# Fitting a minibinder to a Crp/Fnr family regulator

The surface to be covered belongs to a Crp/Fnr family transcriptional regulator from Micrococcales. It combines a hydrophobic patch of phenylalanine, leucine, proline and methionine with exposed backbone and several charged side chains. An 80-residue minibinder meets it with its third and fourth helices.

Target sequence: MDDVTALLAQARADVTAQSTATVAQRVATTLLRLAEKFGQDSSSGATLIQLPLSRTDLAGMTGSTPESVSRVMSQLRKDGIIDSGRRWTAILDGDRLLATVAASA

Starting binder: SSIEEYLRGASSPEELIERARRLIEEAARKGLSREERKEFNNEVMSIVMSIVDKNFSPEEIERVERAVARDFISVFIFNN

The predicted pose of the binder on its target:
Amino acid sequence: MDDVTALLAQARADVTAQSTATVAQRVATTLLRLAEKFGQDSSSGATLIQLPLSRTDLAGMTGSTPESVSRVMSQLRKDGIIDSGRRWTAILDGDRLLATVAASA
Amino acid sequence: SSIEEYLRGASSPEELIERARRLIEEAARKGLSREERKEFNNEVMSIVMSIVDKNFSPEEIERVERAVARDFISVFIFNN
């Protein structure tokens, strides 16, 4: 009884998280996962991801549109949370990027 | 290096990407530490980009960049 109840609760939590994640939450999560796999830390505390990520690529990874990703990335850059170029993305403030993952709660 | 020789043996952008994917896939399975995998993956990607910048047309470079982003980062990030 308790095992089935726990499985149902976990399944509902997983579905809800997937279905309610905003584009901003999905982009932030994707950047943090890329930093885990490819990130190079600097002495300033920034993390550099040296990968050629276009807005179209990020849209595909996040199940969204290039236009929505572009707006999210632009806002993160304006806020000083990230910076980016053709073949790199820098996480300038990892704590604020992580807060973006949690913001809708 | 042997990684560079292996990657330079590719005769096309598609083969280069397949060889790079194979290297990254093998590193993920070998039990390397998180830090070791990051260093290895970054080395592989640095060599790939150096090869494409020196040897491929802008259109071929674009194909490599899209394949890196689409075909194996997505697979390994979301399926590992």
């Amino acid at each position: 009884m308790d095992d089935v109840t726990a499985l149902l609760a976990q399944a509902r939590a997983d579905v809800t998280a997937q279905s309610t994640a905003t584009v901003a939450q999905r982009v932030a999560t994707t950047l943090l996962r890329l930093a885990e796999k490819f990130g190079q830390d600097s002495s300033s505390g920034a993390t550099l991801i040296q990968l050629p990520l276009s807005r179209t690529d990020l849209a595909g990874m996040t199940g969204s549109t290039p236009e929505s990703v572009s707006r999210v990335m632009s806002q993160l850059r304006k806020d000083g949370i990230i910076d980016s170029g053709r073949r790199w993305t820098a996480i300038l403030d990892g704590d604020r990027l992580l807060a973006t993952v949690a913001a809708s709660a | 290096s042997s990684i560079e020789e292996y990657l330079r043996g590719a005769s096309s952008p598609e083969e280069l990407i397949e060889r790079a994917r194979r290297l990254i896939e093998e590193a993920a399975r070998k039990g390397l530490s998180r830090e070791e995998r990051k260093e290895f993956n970054n080395e592989v990607m640095s060599i790939v980009m150096s090869i494409v910048d020196k040897n491929f047309s802008p259109e071929e470079i674009e194909r490599v960049e899209r394949a890196v982003a689409r075909d194996f980062i997505s697979v390994f990030i979301f399926n590992n």

All structures and binding effects here are model predictions, and experiments might show otherwise. Each mutant is compared with the baseline, the best design so far. Replacements are always in the binder and come in threes, so none can be judged alone.

## 1. Positions 41, 42 and 66

If we change asparagine 41 to alanine, asparagine 42 to arginine and arginine 66 to threonine, predicted binding falls sharply. In the baseline, both asparagines touch target Phe38, while Arg66 forms a salt bridge with target Asp57. Threonine is too short and uncharged to replace that bridge. The mutant has no reliable pose, so its own contacts are unknown.

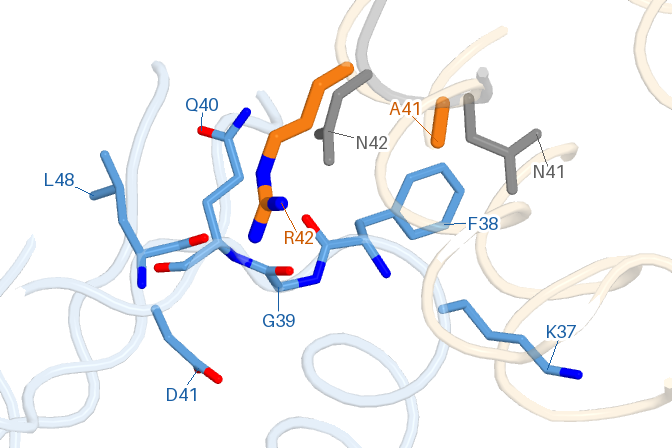
Asparagine 42 to arginine and asparagine 41 to alanine, overlaid on the baseline pose near target Phe38 and Gln40, with old side chains gray, new ones orange and target residues blue. The close-ups each come from a single predicted structure, whose polar contacts are dashed; the text goes by what most predictions agree on, which may be fewer bonds.

## 2. Positions 52, 53 and 66

Valine 52 to leucine, aspartate 53 to glutamate and arginine 66 to alanine bring a large predicted loss. No dependable complex emerges. Glutamate keeps the charge that pairs Asp53 with target Arg87, but alanine cannot supply Arg66's salt bridge or its hydrogen bond to the backbone of target Pro52.

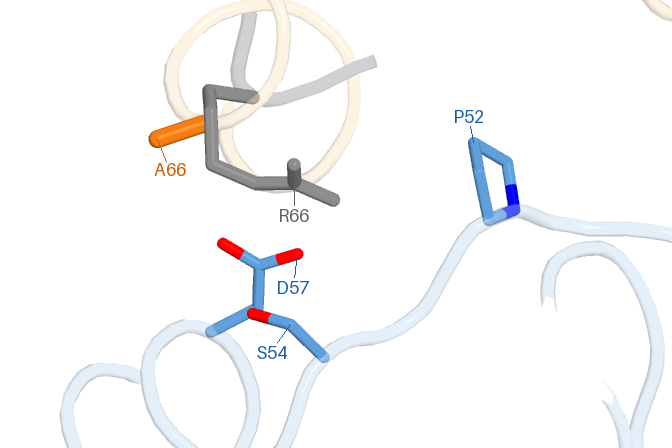
Arginine 66 to alanine, overlaid on the baseline pose near target Pro52 and Asp57.

## 3. Positions 41, 65 and 74

Consider asparagine 41 to aspartate, glutamate 65 to threonine and serine 74 to tryptophan. Predicted affinity is greatly lowered, and the binder's placement becomes uncertain. Glu65 bridges target Arg86 and Arg87, which threonine cannot do. Tryptophan also adds bulk where serine only grazes target Met61.

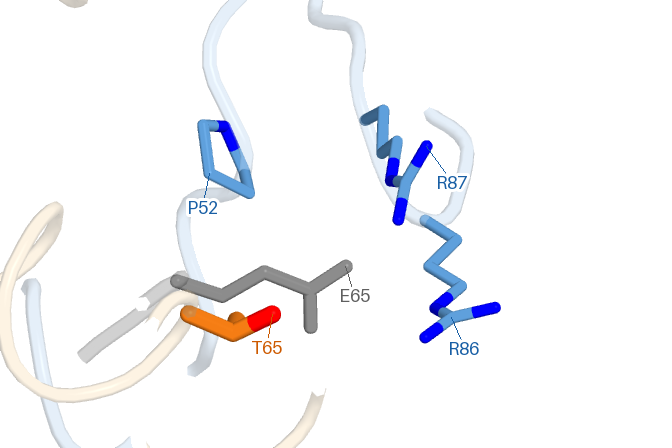
Glutamate 65 to threonine, overlaid on the baseline pose near target Arg86 and Arg87.

## 4. Positions 38, 42 and 69

With lysine 38 to glutamate, asparagine 42 to glutamine and alanine 69 to proline, the binder is expected to grip far less tightly. Its pose is unresolved. Lys38 lies along target Glu36 through Gly39, where reversing its charge may be unwelcome. Proline may also distort the fourth helix where Ala69 meets target Asp57.

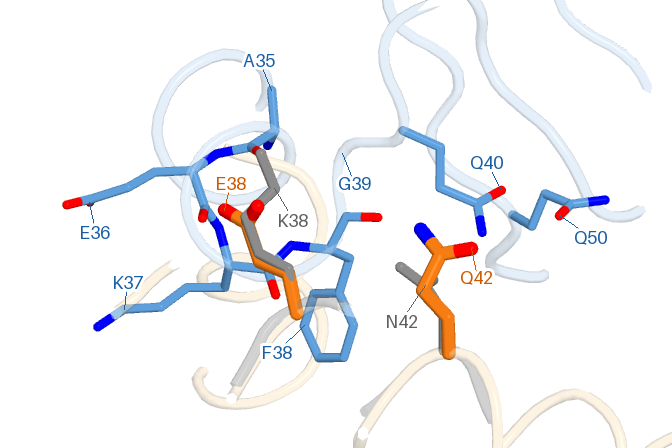
Lysine 38 to glutamate and asparagine 42 to glutamine, overlaid on the baseline pose near target Glu36 through Gln40.

## 5. Positions 65, 74 and 77

The mutant with glutamate 65 to asparagine, serine 74 to glutamate and isoleucine 77 to glutamate probably binds much worse, by prediction. It finds no convincing position. The acid facing the target's arginine pair is gone, and a charge replaces Ile77's hydrophobic packing against target Arg33 and Leu34.

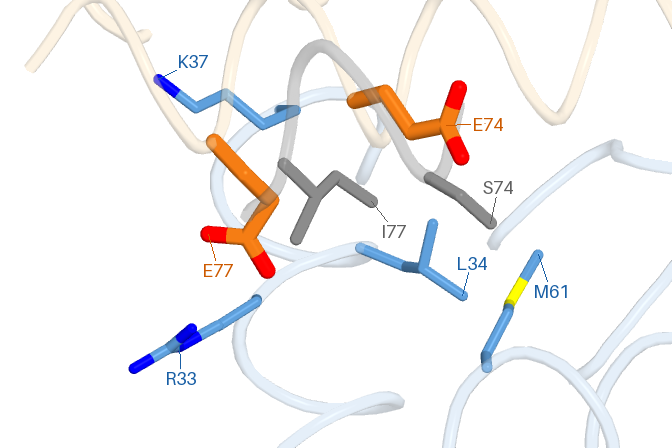
Isoleucine 77 and serine 74 to glutamate, overlaid on the baseline pose near target Arg33, Leu34 and Met61.

## 6. Positions 34, 39 and 42

For the binder carrying arginine 34 to serine, glutamate 39 to aspartate and asparagine 42 to arginine, predicted association is favored over the baseline. Arg42 keeps asparagine's packing on target Phe38 and Gln40, but its hydrogen bond goes to the backbone of Gly39 instead of Phe38. Ser34 gives up a contact with target Glu36, position 39 has no lasting contact, and Ile73 leaves target Phe38. These exchanges do not clearly explain the gain, though they suggest Arg42 alone did not undo mutant 1. This mutant becomes the baseline.

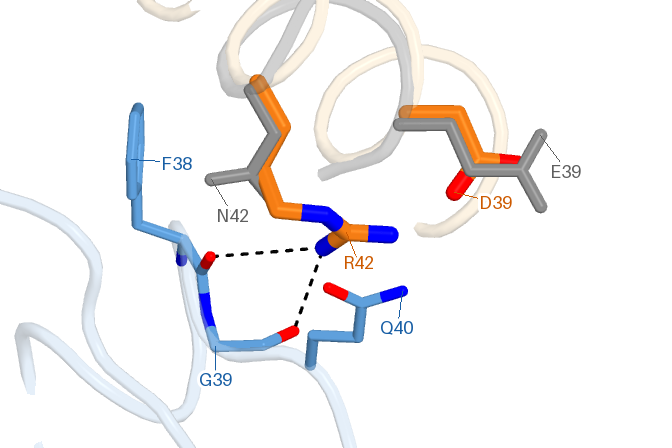
Asparagine 42 to arginine and glutamate 39 to aspartate near target Phe38, Gly39 and Gln40.

## 7. Positions 42, 73 and 77

If we change arginine 42 to valine and isoleucines 73 and 77 to tryptophan, predicted binding drops steeply, with no trustworthy pose. Valine's side chain cannot hydrogen-bond. Ile73 rests on target Leu51 and Met61, and Ile77 on Arg33, Leu34 and Lys37, where two large rings may not fit.

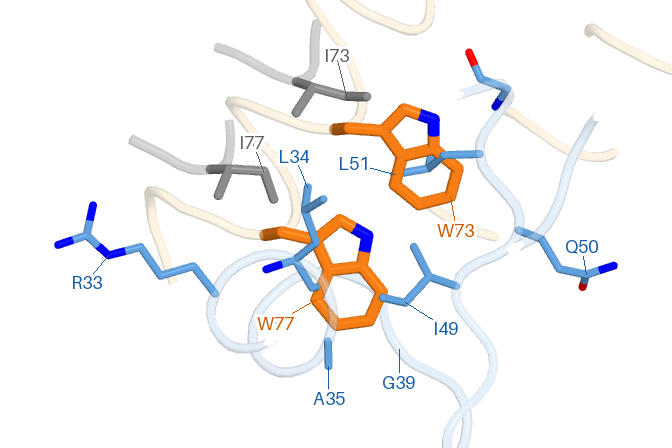
Isoleucines 73 and 77 to tryptophan, overlaid on the baseline pose near target Leu34 and Leu51.

## 8. Positions 42, 65 and 66

Arginine 42 to lysine, glutamate 65 to aspartate and arginine 66 to tyrosine produce a large computed loss and an ill-defined complex. The first two preserve charge while changing reach. Tyrosine removes the positive partner of target Asp57, a plausible cost.

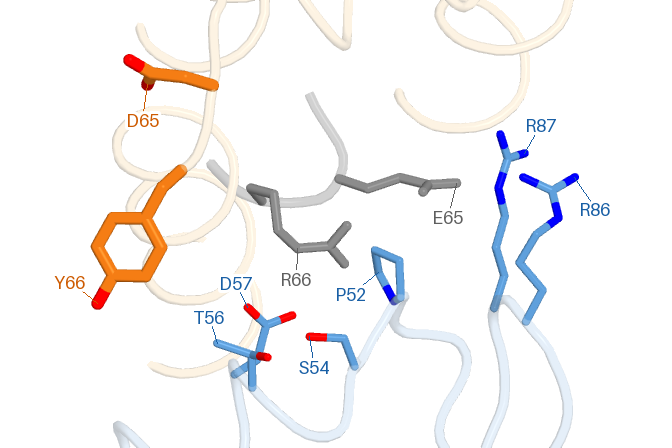
Arginine 66 to tyrosine and glutamate 65 to aspartate, overlaid on the baseline pose near target Asp57, Arg86 and Arg87.

## 9. Positions 42, 69 and 73

Consider arginine 42 to tyrosine, alanine 69 to tryptophan and isoleucine 73 to methionine. Modelled affinity is much lower, and no docking is reliable. Even little Ala69 reaches target Asp57, so tryptophan may push the surfaces apart. Tyrosine may also fail to reproduce Arg42's bond to target Gly39.

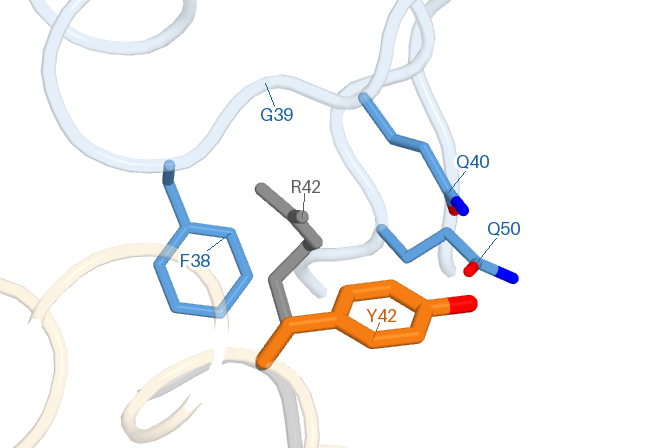
Arginine 42 to tyrosine, overlaid on the baseline pose near target Phe38 through Gln40.

## 10. Positions 45, 65 and 66

With methionine 45 to isoleucine, glutamate 65 to phenylalanine and arginine 66 to histidine, the predicted grip is far weaker. The pose is again uncertain. Two rings replace the charges that pair with target Arg86, Arg87 and Asp57, and a branched side chain replaces flexible Met45 against target Phe38.

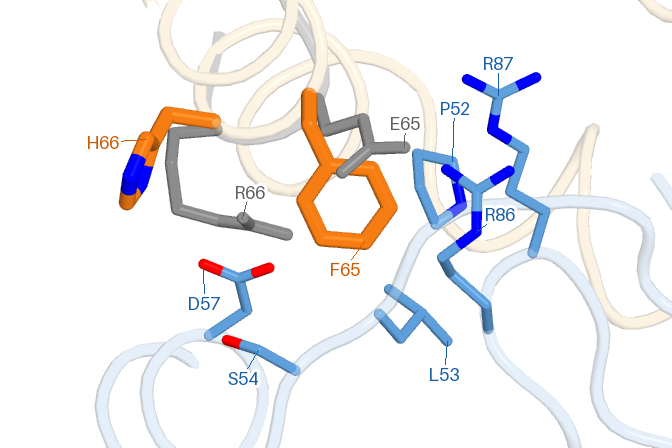
Glutamate 65 to phenylalanine and arginine 66 to histidine, overlaid on the baseline pose near target Asp57, Arg86 and Arg87.

## 11. Positions 41, 49 and 77

The mutant with asparagine 41 to phenylalanine, methionine 49 to isoleucine and isoleucine 77 to tyrosine is likely, by prediction, to bind much worse. It cannot be placed with confidence. The rings may crowd target Phe38 and Leu34, while isoleucine may lack methionine's reach toward target Arg87.

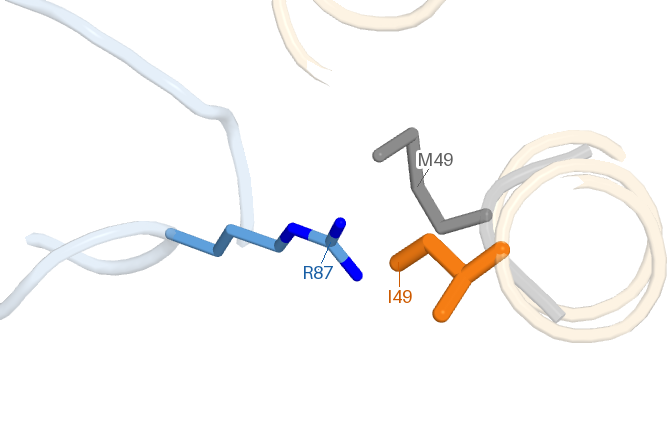
Methionine 49 to isoleucine, overlaid on the baseline pose near target Arg87.

## 12. Positions 49, 62 and 72

For the binder carrying methionine 49 to phenylalanine, glutamate 62 to aspartate and phenylalanine 72 to leucine, predicted association is strongly favored. Phe49 keeps the contact with target Arg87 and adds Gln50, plausibly because a flat ring suits these long, planar-tipped side chains. Leu72 brushes target Phe38 and Leu51, and position 62 stays clear of the target.

The binder also shifts. Its Arg37 gains packing and a backbone bond at target Lys37, and the backbone of its Lys38 bonds to target Gln40. Arg42 loses its contacts with target Phe38 and Gly39, and Arg66 its bond to target Pro52. All three replacements enter the baseline.

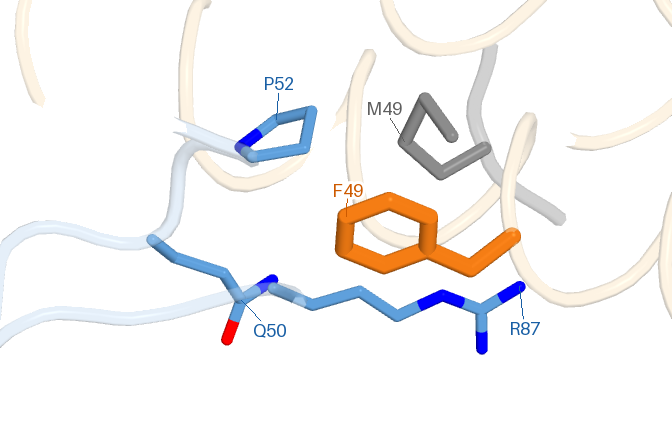
Methionine 49 to phenylalanine near target Gln50, Pro52 and Arg87.

## 13. Positions 69, 72 and 73

If we change alanine 69 to serine, leucine 72 to phenylalanine and isoleucine 73 to alanine, predicted binding goes far down. Ser69 trades packing on target Pro52 for hydrogen bonds to Ser54 and Asp57, and Phe72 presses on target Phe38 and Leu51. However, Ala73 touches target Met61 instead of Leu34 and Leu51, and the pose shifts, undoing the recent gains at binder positions 37 and 38. The new hydrogen bonds apparently do not compensate.

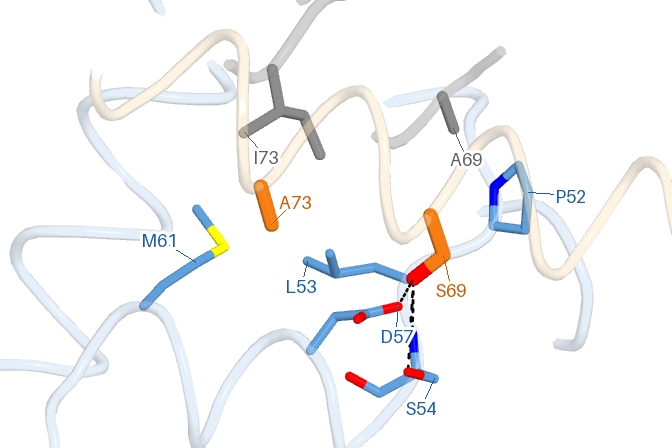
Alanine 69 to serine and isoleucine 73 to alanine near target Ser54, Asp57 and Met61, with the old binder overlaid on the new pose.

## 14. Positions 38, 39 and 41

Lysine 38 to histidine, aspartate 39 to tyrosine and asparagine 41 to tyrosine give a large predicted loss, with no settled pose. The original residues line target Lys37 through Gln40, and three rings may be too bulky for this close approach.

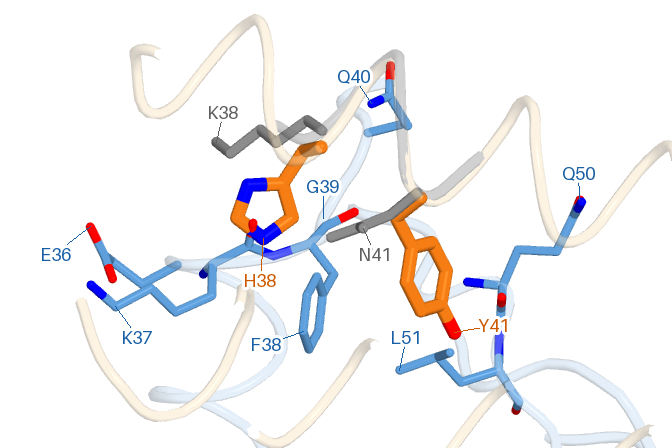
Lysine 38 to histidine and asparagine 41 to tyrosine, overlaid on the baseline pose near target Lys37 through Gln40.

## 15. Positions 37, 71 and 77

Consider arginine 37 to valine, aspartate 71 to alanine and isoleucine 77 to leucine. Predicted affinity is raised. Valine gives up a hydrogen bond but packs on target Lys37 and Phe38, and removing a positive charge beside that lysine may relieve repulsion. Leu77 keeps target Arg33 and Leu34 while releasing Lys37 and Phe38; position 71 has no stable contact. Binder Asn41 gains packing on target Leu51 and a bond to the Gln50 backbone, and Leu72 settles on target Phe38. This mutant becomes the baseline.

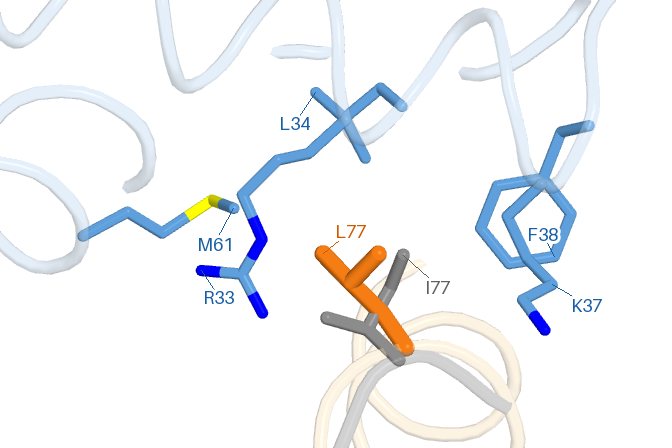
Isoleucine 77 to leucine near target Arg33, Leu34, Lys37 and Phe38.

## 16. Positions 46, 65 and 77

With serine 46 to proline, glutamate 65 to leucine and leucine 77 to glutamate, the binder is expected to hold far less tightly. Proline loses the hydrogen bond to target Gln50 and may bend the helix. Leu65 packs on target Pro52 and Arg87 but forfeits both salt bridges. Glu77 gains a bridge to target Arg33 yet leaves Leu34, apparently an insufficient return.

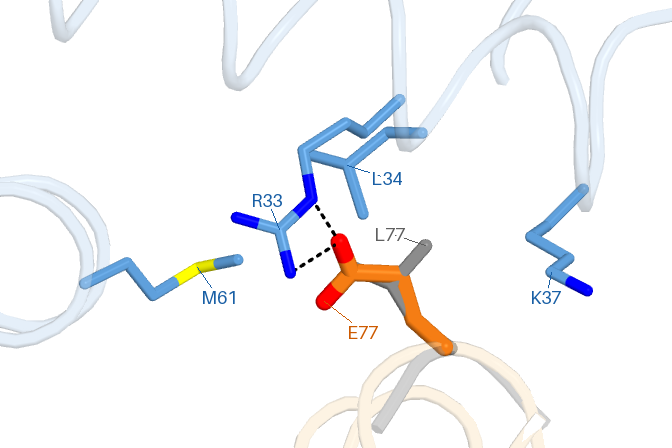
Leucine 77 to glutamate near target Arg33, Leu34 and Lys37.

## 17. Positions 49, 65 and 71

The mutant with phenylalanine 49 to glutamine, glutamate 65 to aspartate and alanine 71 to aspartate probably binds much worse, by prediction. Asp65 retains both salt bridges, and Asp71 makes no lasting contact. Gln49 only skims target Gln50, Pro52 and Arg87, so losing the ring is a plausible cause. Binder Val37 also leaves target Lys37 and Phe38, although Arg42 and Met45 gain packing on that phenylalanine.

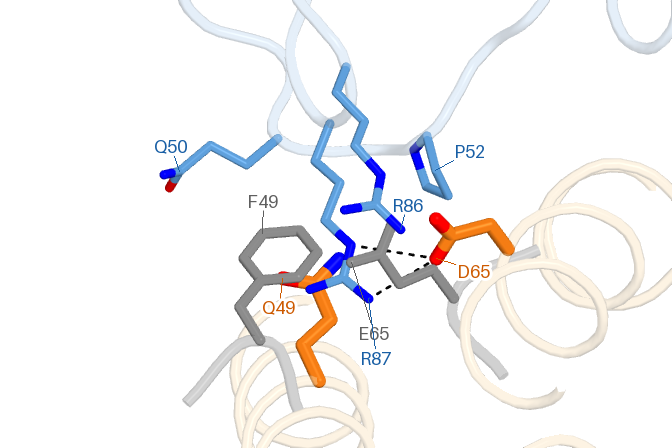
Glutamate 65 to aspartate and phenylalanine 49 to glutamine near target Gln50, Arg86 and Arg87.

## What this target wants

The best design is mutant 15, which includes the replacements of mutants 6 and 12. It has a confidently modelled interface and is predicted to bind far better than the start.

Final binder: SSIEEYLRGASSPEELIERARRLIEEAARKGLSSEEVKDFNREVMSIVFSIVDKNFSPEEIDRVERAVARALISVFLFNN

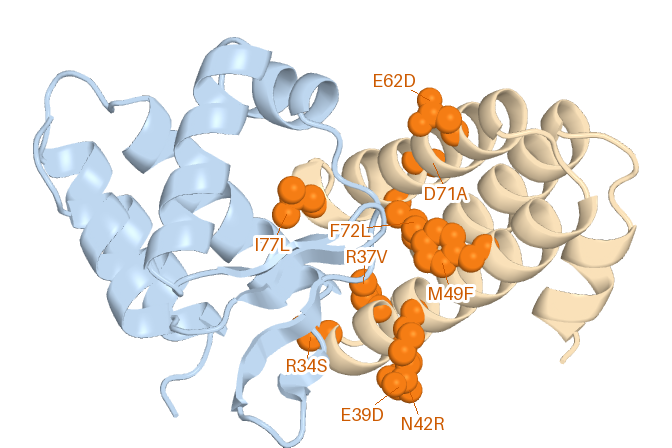
The final complex, with the target pale blue, the binder pale orange and side chains that differ from the start shown as orange spheres.

The predictions favor moderate-sized hydrophobic side chains over the target's Leu34, Phe38 and Leu51, supplied by binder Val37, Met45, Leu72, Ile73 and Leu77, with Phe76 alongside. They favor an aromatic ring at binder position 49, against target Gln50 and Arg87, and a small alanine at 69, against target Pro52.

Around this packing, the favored design keeps complementary charges: binder Asp53 and Glu65 face the target's Arg86 and Arg87 pair, and binder Arg66 and Arg70 face target Asp57. Binder Lys38 and Arg42 lie by target Gln40, while Asn41 and Ser46 hydrogen-bond to target Gln50.

The predictions disfavor combinations that remove the charges at binder positions 65 or 66, put large rings at 41, 69, 73 or 77, place an acid at 77, or introduce proline into the contact helices. Because the replacements come in groups, these are patterns to test one position at a time.